# Designing a minibinder against an Armatimonadota transcriptional repressor

The surface this binder covers is mostly helical: a hydrophobic patch of leucine, glycine and tyrosine, with polar residues and arginines alongside. It belongs to a transcriptional repressor from an Armatimonadota bacterium, possibly just one domain of it. All structures and binding changes here are computed, and none is confirmed by measurement.

Target sequence: MRNTRQRQVVLDIVRNTSTHPTADWVYEQARQVIPNISLGTVYRLLNRLHEEGLVAQLEVGSRKARFDGNPGDHQHIVCEKCGRIADVPDVIDALATQRIEQTTGFRVSTHRVEWFGVCPECQAQSNRK

Starting binder, 63 residues: QVDYDYIGRIFNYYFSRLDRLPRRERERRVRRVVRYLRRELRRRGLYEAFQFLDDYADSSRND

Co-folded model of the target and the binder:
Amino acid sequence: MRNTRQRQVVLDIVRNTSTHPTADWVYEQARQVIPNISLGTVYRLLNRLHEEGLVAQLEVGSRKARFDGNPGDHQHIVCEKCGRIADVPDVIDALATQRIEQTTGFRVSTHRVEWFGVCPECQAQSNRK
Amino acid sequence: QVDYDYIGRIFNYYFSRLDRLPRRERERRVRRVVRYLRRELRRRGLYEAFQFLDDYADSSRND
């Protein structure tokens, strides 16, 4: 697959932020570099980068899709107030897996965990009341 | 309002299958996919998504 300027710009944008942006946010950043880039192009590039394993796509309930430029085996926490997403290391260990097998009788093949809470920025707003 | 995340996933289903084809065959099949998807958008009254579809399809020509 050929590496285009548009593709590289989009990939760099997603890789250089830890905020897990939406496609709309990536589009607004990409327009700063490539003024005539379209939203359709940005969506196509993000979907393609995701299929190639260079970008992860995160879905949280009915909210907009979010993108992670550091695809890997880790978990996420979502702020219930503002929707901000942060990375969490996988904290599920063999003992937790064993306890699930003991209580259910299932053989566990994998797990997926999503965390919800309140980000530091939203905590600071709440503390100012 | 138009849900471009959802529509983009539908488009990706059809367009990703074409990315491995030789350029001439890919262009022919892209035109068929665009015609089909435009008809589906029209049937659903999603006219503002026509430009999104056209832009989505045209990005494959920059590869």

The binder docks through helices 1 and 3. Its Tyr4, Phe52 and Tyr56 gather around target Tyr43, while its Asp19 and Asp63 pair with target arginines. Each variant is built on the best design so far and compared with it.

## Phe52Lys/Ser59Glu

According to the prediction, Phe52Lys/Ser59Glu binds far worse than the starting design. In helix 3, Phe52 covers target Leu39, Gly40 and Tyr43, and Ser59 rests against target Thr41 and Arg44. The variant has no reliable docking arrangement. Putting a charge on the hydrophobic patch is a plausible cause, though either mutation could contribute.

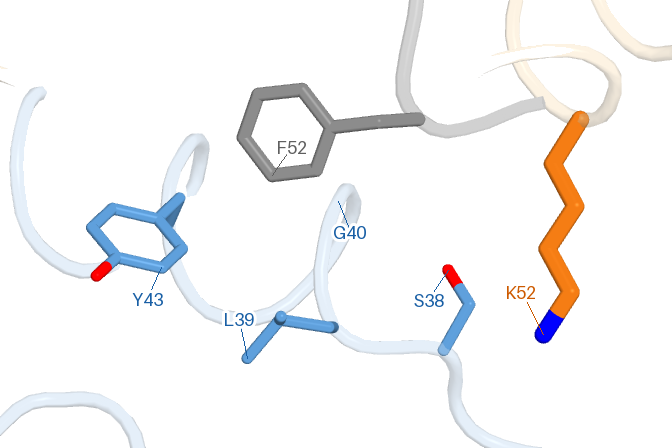
Phe52Lys overlaid on the earlier pose by target Leu39, Gly40 and Tyr43, with the old side chain gray, the new one orange and target residues blue. Throughout, dashed lines are the polar contacts of just the one model drawn; the text follows the consensus of the predictions, so the two can differ.

## Phe52Ala

Relative to the starting design, Phe52Ala seems to strongly disfavor complex formation. No convincing pose emerges even without a new charge, which suggests the ring itself matters. A methyl group can hardly span target Leu39, Gly40 and Tyr43.

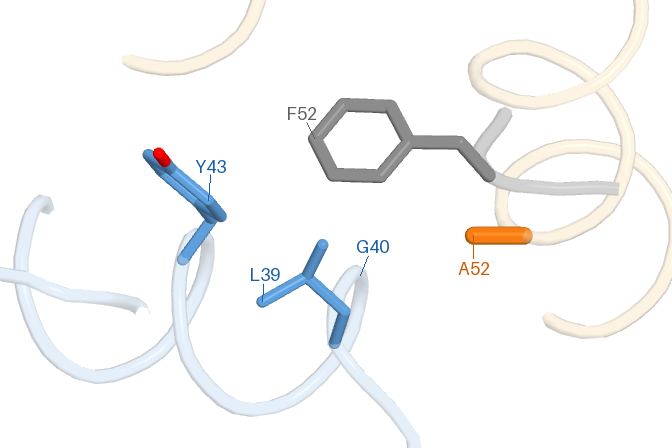
Phe52Ala overlaid on the earlier pose, beside target Leu39, Gly40 and Tyr43.

## Asp63Glu

Were the binder to take on Asp63Glu, the predicted result would be a loss of binding. Asp63, the binder's last residue, forms a salt bridge with target Arg48. Glutamate keeps the charge and adds a methylene, but the variant's placement is uncertain, so contacts offer no explanation.

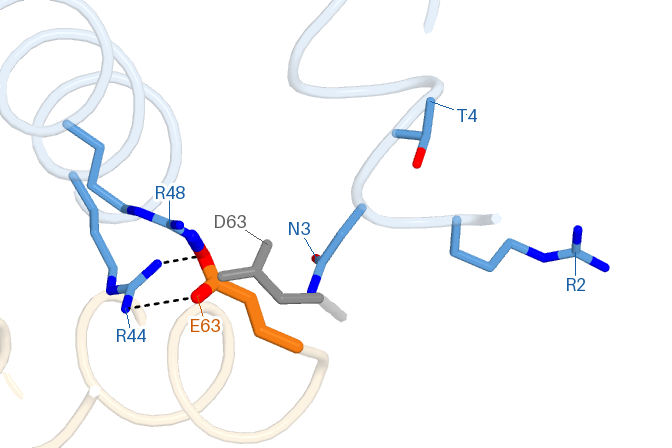
Asp63Glu near target Arg2, Asn3, Arg44 and Arg48.

## Asp5Ile/Asp19Asn

Asp5Ile/Asp19Asn is expected to lower affinity sharply. In helix 1, Asp5 hydrogen-bonds to target Tyr43 and the backbone of target Ala65, while Asp19 forms salt bridges with target Arg44 and Arg48. The variant does not dock reliably. Isoleucine's side chain cannot hydrogen-bond and asparagine has no charge, so either loss could be responsible.

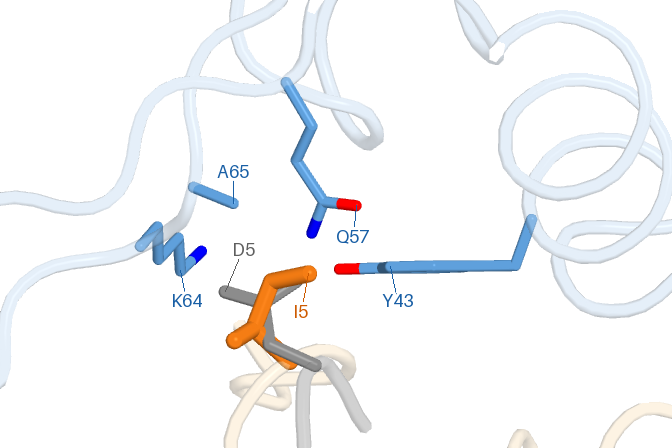
Asp5Ile beside target Tyr43, Lys64 and Ala65.

## Ser60Ala

Ser60Ala is predicted to bind more favorably than the starting design and becomes the best design so far. Both serine and alanine lie against target Arg44, and the binder's Asp5 loses its packing on target Tyr43, so contacts do not explain the gain. Alanine may stabilize helix 3 or better suit the aliphatic part of the arginine.

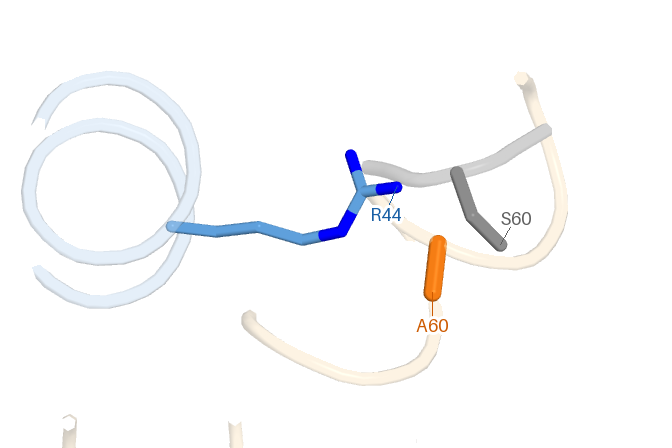
Ser60Ala against target Arg44.

## Arg9Tyr/Tyr56Gln

The predicted effect of Arg9Tyr/Tyr56Gln on affinity is severely detrimental. The binder's Arg9 only grazes target Asn47, Gln57 and Glu59, whereas its Tyr56 lies across target Tyr43 and Arg44. No dependable pose remains. Losing that ring is the likelier cause, although the mutations are not separated.

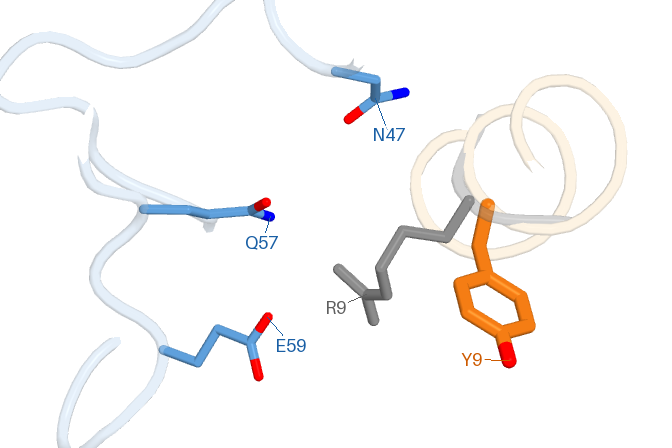
Arg9Tyr overlaid on the earlier pose, near target Asn47, Gln57 and Glu59.

## Val30Ile/Asp63Glu

According to the prediction, Val30Ile/Asp63Glu binds better than the best design so far, and both mutations join Ser60Ala. Position 30, in helix 2, makes no lasting target contact with either side chain. Glu63 keeps the salt bridges that Asp63 makes to target Arg44 and Arg48 in this background, and also packs against Arg48.

Elsewhere, the binder's Asp55 gains a hydrogen bond to target Ser38, while its Asp19 loses the salt bridge to target Arg44. Glutamate's reach may help, but Asp63Glu alone was unfavorable earlier, so any benefit presumably depends on Ala60, Ile30 or both.

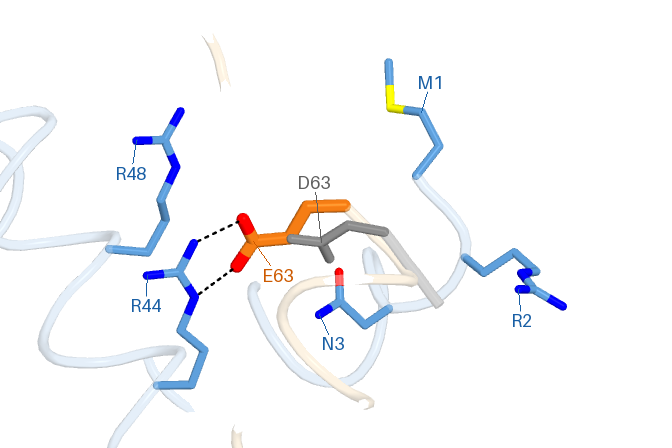
Asp63Glu with target Arg44, Arg48 and the N-terminal residues Met1 to Asn3.

## Val2Phe/Asp5Glu

Relative to the best design so far, Val2Phe/Asp5Glu seems to disfavor complex formation. Binder position 2 has no persistent target contact before or after. Glu5 keeps the hydrogen bond to the target Ala65 backbone but stops packing against that residue. The binder's Tyr4 gains contacts with target Asp24, while its Tyr56 loses a hydrogen bond to target Asn47. The longer acid may nudge the binder out of position.

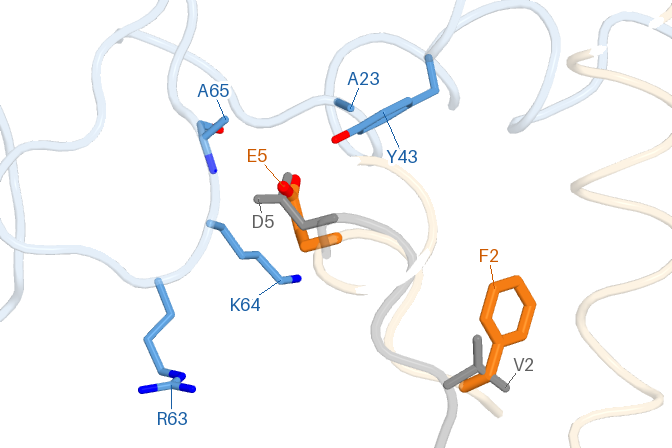
Val2Phe/Asp5Glu, shown with target Tyr43, Arg63, Lys64 and Ala65.

## Asp5Val

Were the binder to take on Asp5Val, the predicted result would be a large loss of binding. Asp5 sits against target Lys64 and Ala65, and with valine the complex has no well-defined pose. This single mutation suggests the site needs a polar group able to bond to the Ala65 backbone.

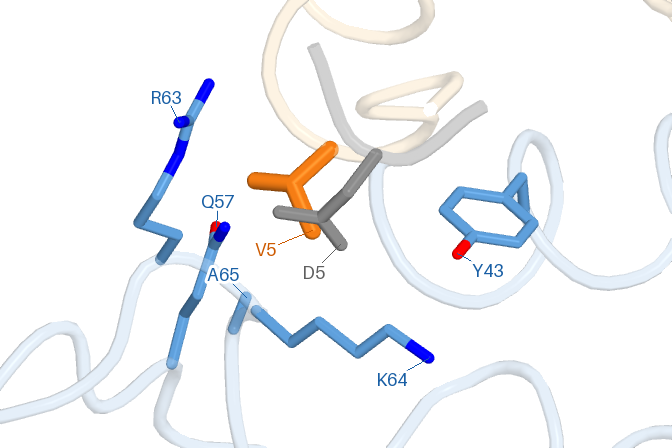
Asp5Val beside target Tyr43, Lys64 and Ala65.

## Tyr56Phe/Glu63His

Tyr56Phe/Glu63His is expected to lower affinity greatly. Phenylalanine keeps the ring that covers target Gly40, Tyr43 and Arg44 but lacks the hydroxyl for bonding to target Asn47. Histidine removes the negative charge facing target Arg44 and Arg48. With no trustworthy pose, the blame cannot be divided.

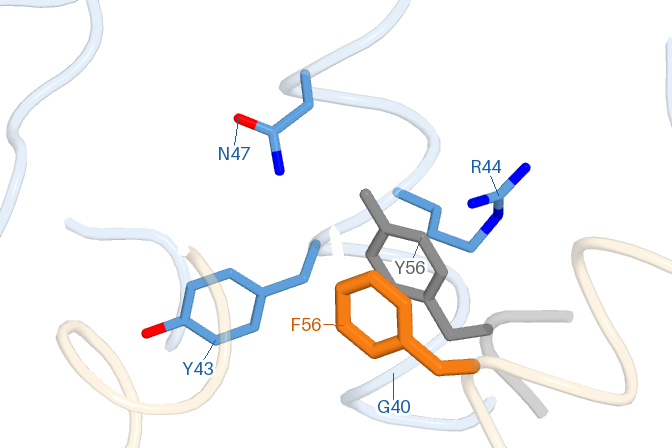
Tyr56Phe among target Gly40, Tyr43, Arg44 and Asn47.

## Phe52Ile/Glu63Asp

In the modelled complex, Phe52Ile/Glu63Asp binds far less favorably than the best design so far and finds no clear pose. Earlier designs dock with Asp63 facing the target arginines, so suspicion falls mainly on Ile52. Although hydrophobic, its branched side chain may fit poorly over target Leu39, Gly40 and Tyr43.

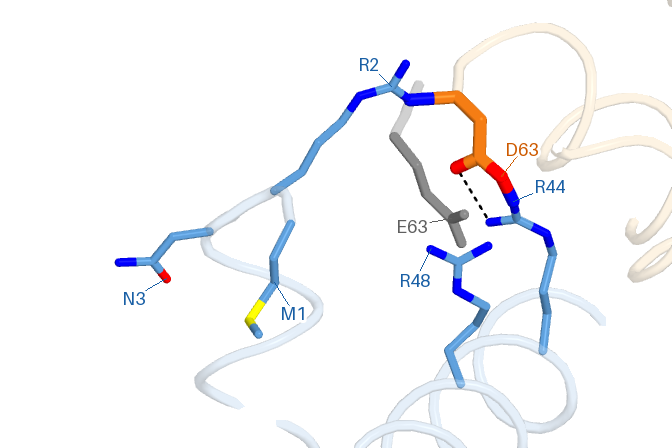
Glu63Asp near target Arg44 and Arg48.

## Glu63Lys

The predicted effect of Glu63Lys on affinity is strongly detrimental. Lysine puts a positive charge where glutamate pairs with target Arg44 and Arg48, and the variant cannot be placed with confidence. Repulsion replacing attraction is the natural reading.

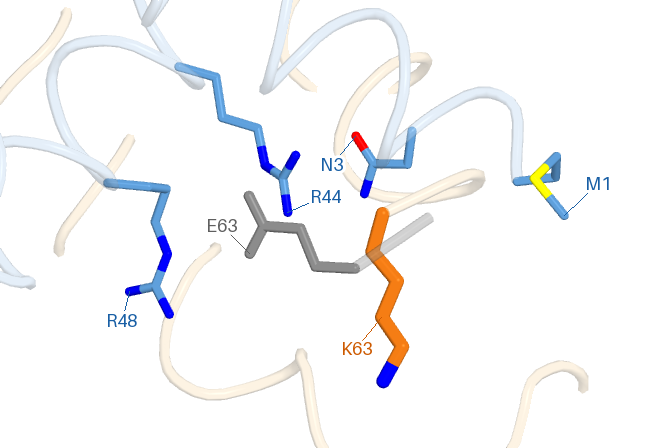
Glu63Lys near target Arg44 and Arg48.

## Ile7Leu/Gly8Ala

According to the prediction, Ile7Leu/Gly8Ala binds better than the best design so far, so both mutations are carried forward. Position 7 forms no sustained target contact either way. Gly8 only brushes target Tyr43 and Asn47, whereas Ala8 packs against Tyr43. The methyl may fill a small gap, and both substitutions could stabilize helix 1. The gain comes despite the binder's Asp55 losing its hydrogen bond to target Ser38.

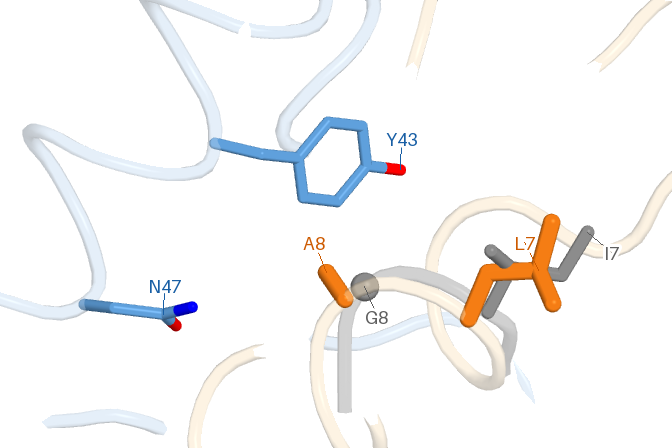
Ile7Leu/Gly8Ala, shown with target Tyr43 and Asn47.

## Phe15His/Phe52Asp

Relative to the best design so far, Phe15His/Phe52Asp seems to heavily disfavor complex formation. The binder's Phe15 has only marginal contact with target Arg44, while Asp52 would put a carboxylate on the target's hydrophobic patch. Docking becomes unreliable, as with every earlier replacement of Phe52, though His15 may contribute.

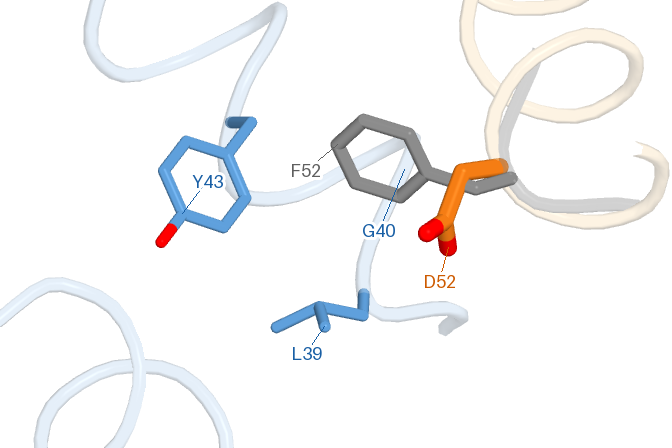
Phe52Asp overlaid on the earlier pose, beside target Leu39, Gly40 and Tyr43.

## Tyr4Met

Were the binder to take on Tyr4Met, the predicted result would be much weaker binding. Tyr4, early in helix 1, touches target Leu39 and Tyr43, but methionine keeps only Tyr43. Farther away, the binder's Tyr56 and Ser59 lose hydrogen bonds to target Asn47 and Asn3, respectively. The ring may help seat the whole binder.

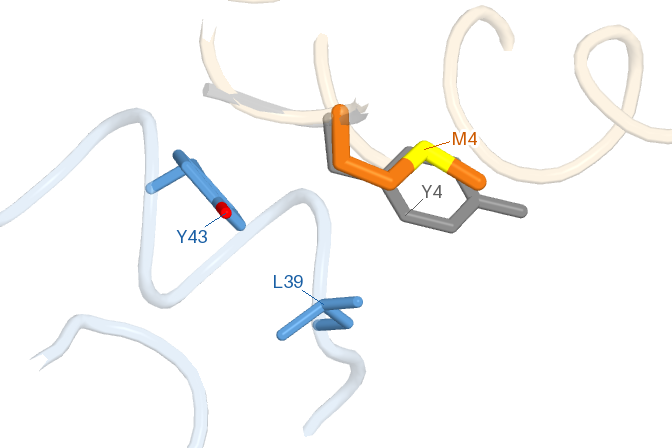
Tyr4Met against target Leu39 and Tyr43.

## Tyr4Met/Asn62Trp

Tyr4Met/Asn62Trp is expected to lower affinity substantially. Met4 again misses target Leu39. Asn62, at the end of helix 3, hydrogen-bonds to target Arg2 and the backbone of target Met1, whereas tryptophan merely skims target Arg2 and Asn3. Since Tyr4Met is already very costly alone, tryptophan's share is unclear.

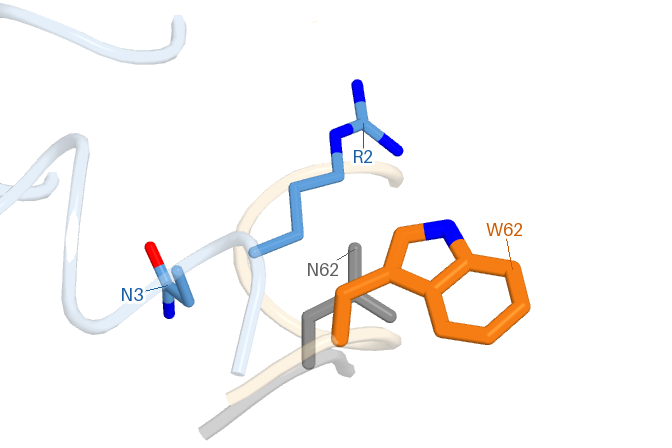
Asn62Trp beside target Arg2 and Asn3.

## Tyr4Arg

In the computed complex, Tyr4Arg binds much less favorably than the best design so far. Arginine still touches target Leu39 and Tyr43, so contact alone is not enough, and a flexible, charged chain is probably a poor substitute for the ring. The binder's Tyr56 also loses its hydrogen bond to target Asn47, and its Arg23 approaches the like-charged target Arg2.

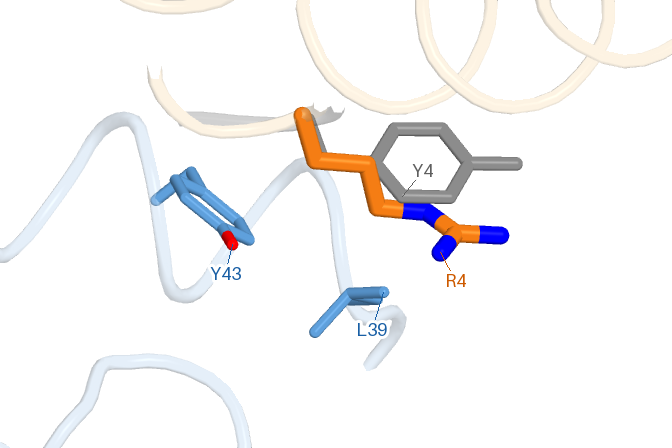
Tyr4Arg against target Leu39 and Tyr43.

## Ala8Ser

For Ala8Ser, essentially no effect on affinity is expected, and the binder keeps Ala8. Serine preserves the packing against target Tyr43 and adds a hydrogen bond to target Asn47. The cost of desolvating the hydroxyl, or serine's lower helix propensity, may offset that bond.

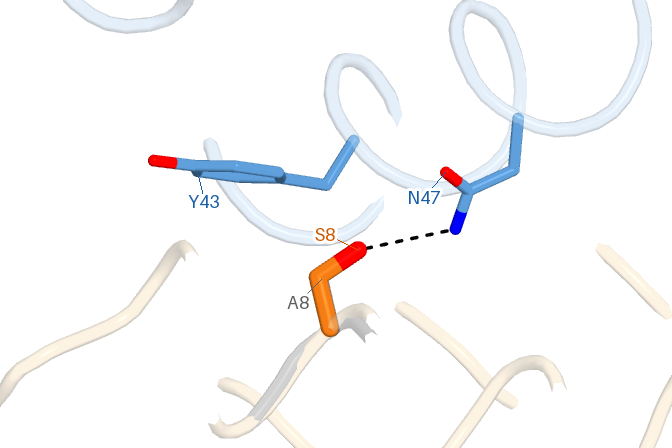
Ala8Ser beside target Tyr43 and Asn47.

## Asp5Glu/Ala8Val

According to the prediction, Asp5Glu/Ala8Val binds worse than the best design so far. Glu5 retains aspartate's contacts with target Tyr43, Lys64 and Ala65, and Val8 still touches Tyr43, so the local contacts do not explain the loss. Extra bulk may shift the binder: its Tyr56 loses the hydrogen bond to target Asn47, while its Asn12 gains one. Both variants containing Glu5 fare worse, but neither isolates it.

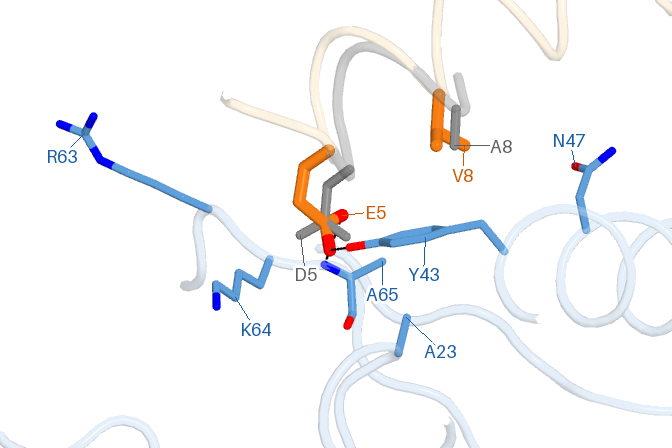
Asp5Glu/Ala8Val, shown with target Tyr43, Asn47, Lys64 and Ala65.

## The final design

The best design overall is Ile7Leu/Gly8Ala/Val30Ile/Ser60Ala/Asp63Glu. It is predicted to bind far better than the start, with a confidently modelled interface.

Final sequence: QVDYDYLARIFNYYFSRLDRLPRRERERRIRRVVRYLRRELRRRGLYEAFQFLDDYADSARNE

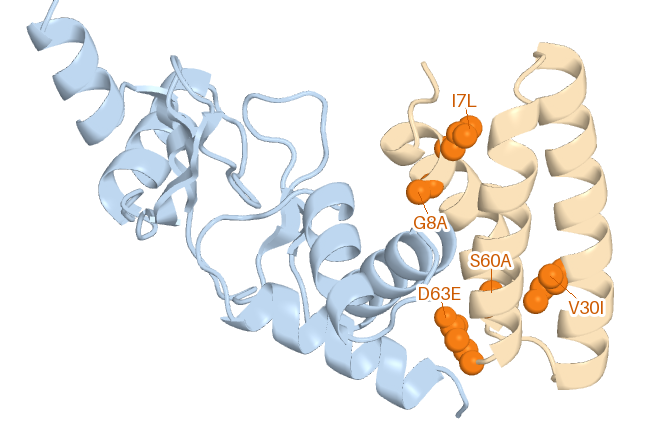
The final complex, with the target pale blue, the binder pale orange and side chains that differ from the start as orange spheres.

## What this target wants from a binder

The predictions favor aromatic rings around target Leu39, Gly40 and Tyr43. Binder Tyr4 and Phe52 have the clearest support, and every smaller, aliphatic or charged replacement tried belongs to a much poorer variant. Tyr56 also appears important, though it is never changed alone.

They also favor acids at the edges: Asp5 toward target Tyr43 and the Ala65 backbone, and Asp19 and Glu63 toward target Arg44 and Arg48. Avoid hydrophobic residues at binder position 5 and positive charge at 63. Glutamate's advantage over aspartate at 63 appears only alongside other mutations.

Where the binder's helices lie close to the target, the predictions favor small side chains: alanine or serine at 8, against target Tyr43, and alanine at 60, against target Arg44. Binder Ser59 and Asn62 add modelled hydrogen bonds to the target's N-terminus, although their individual value is untested.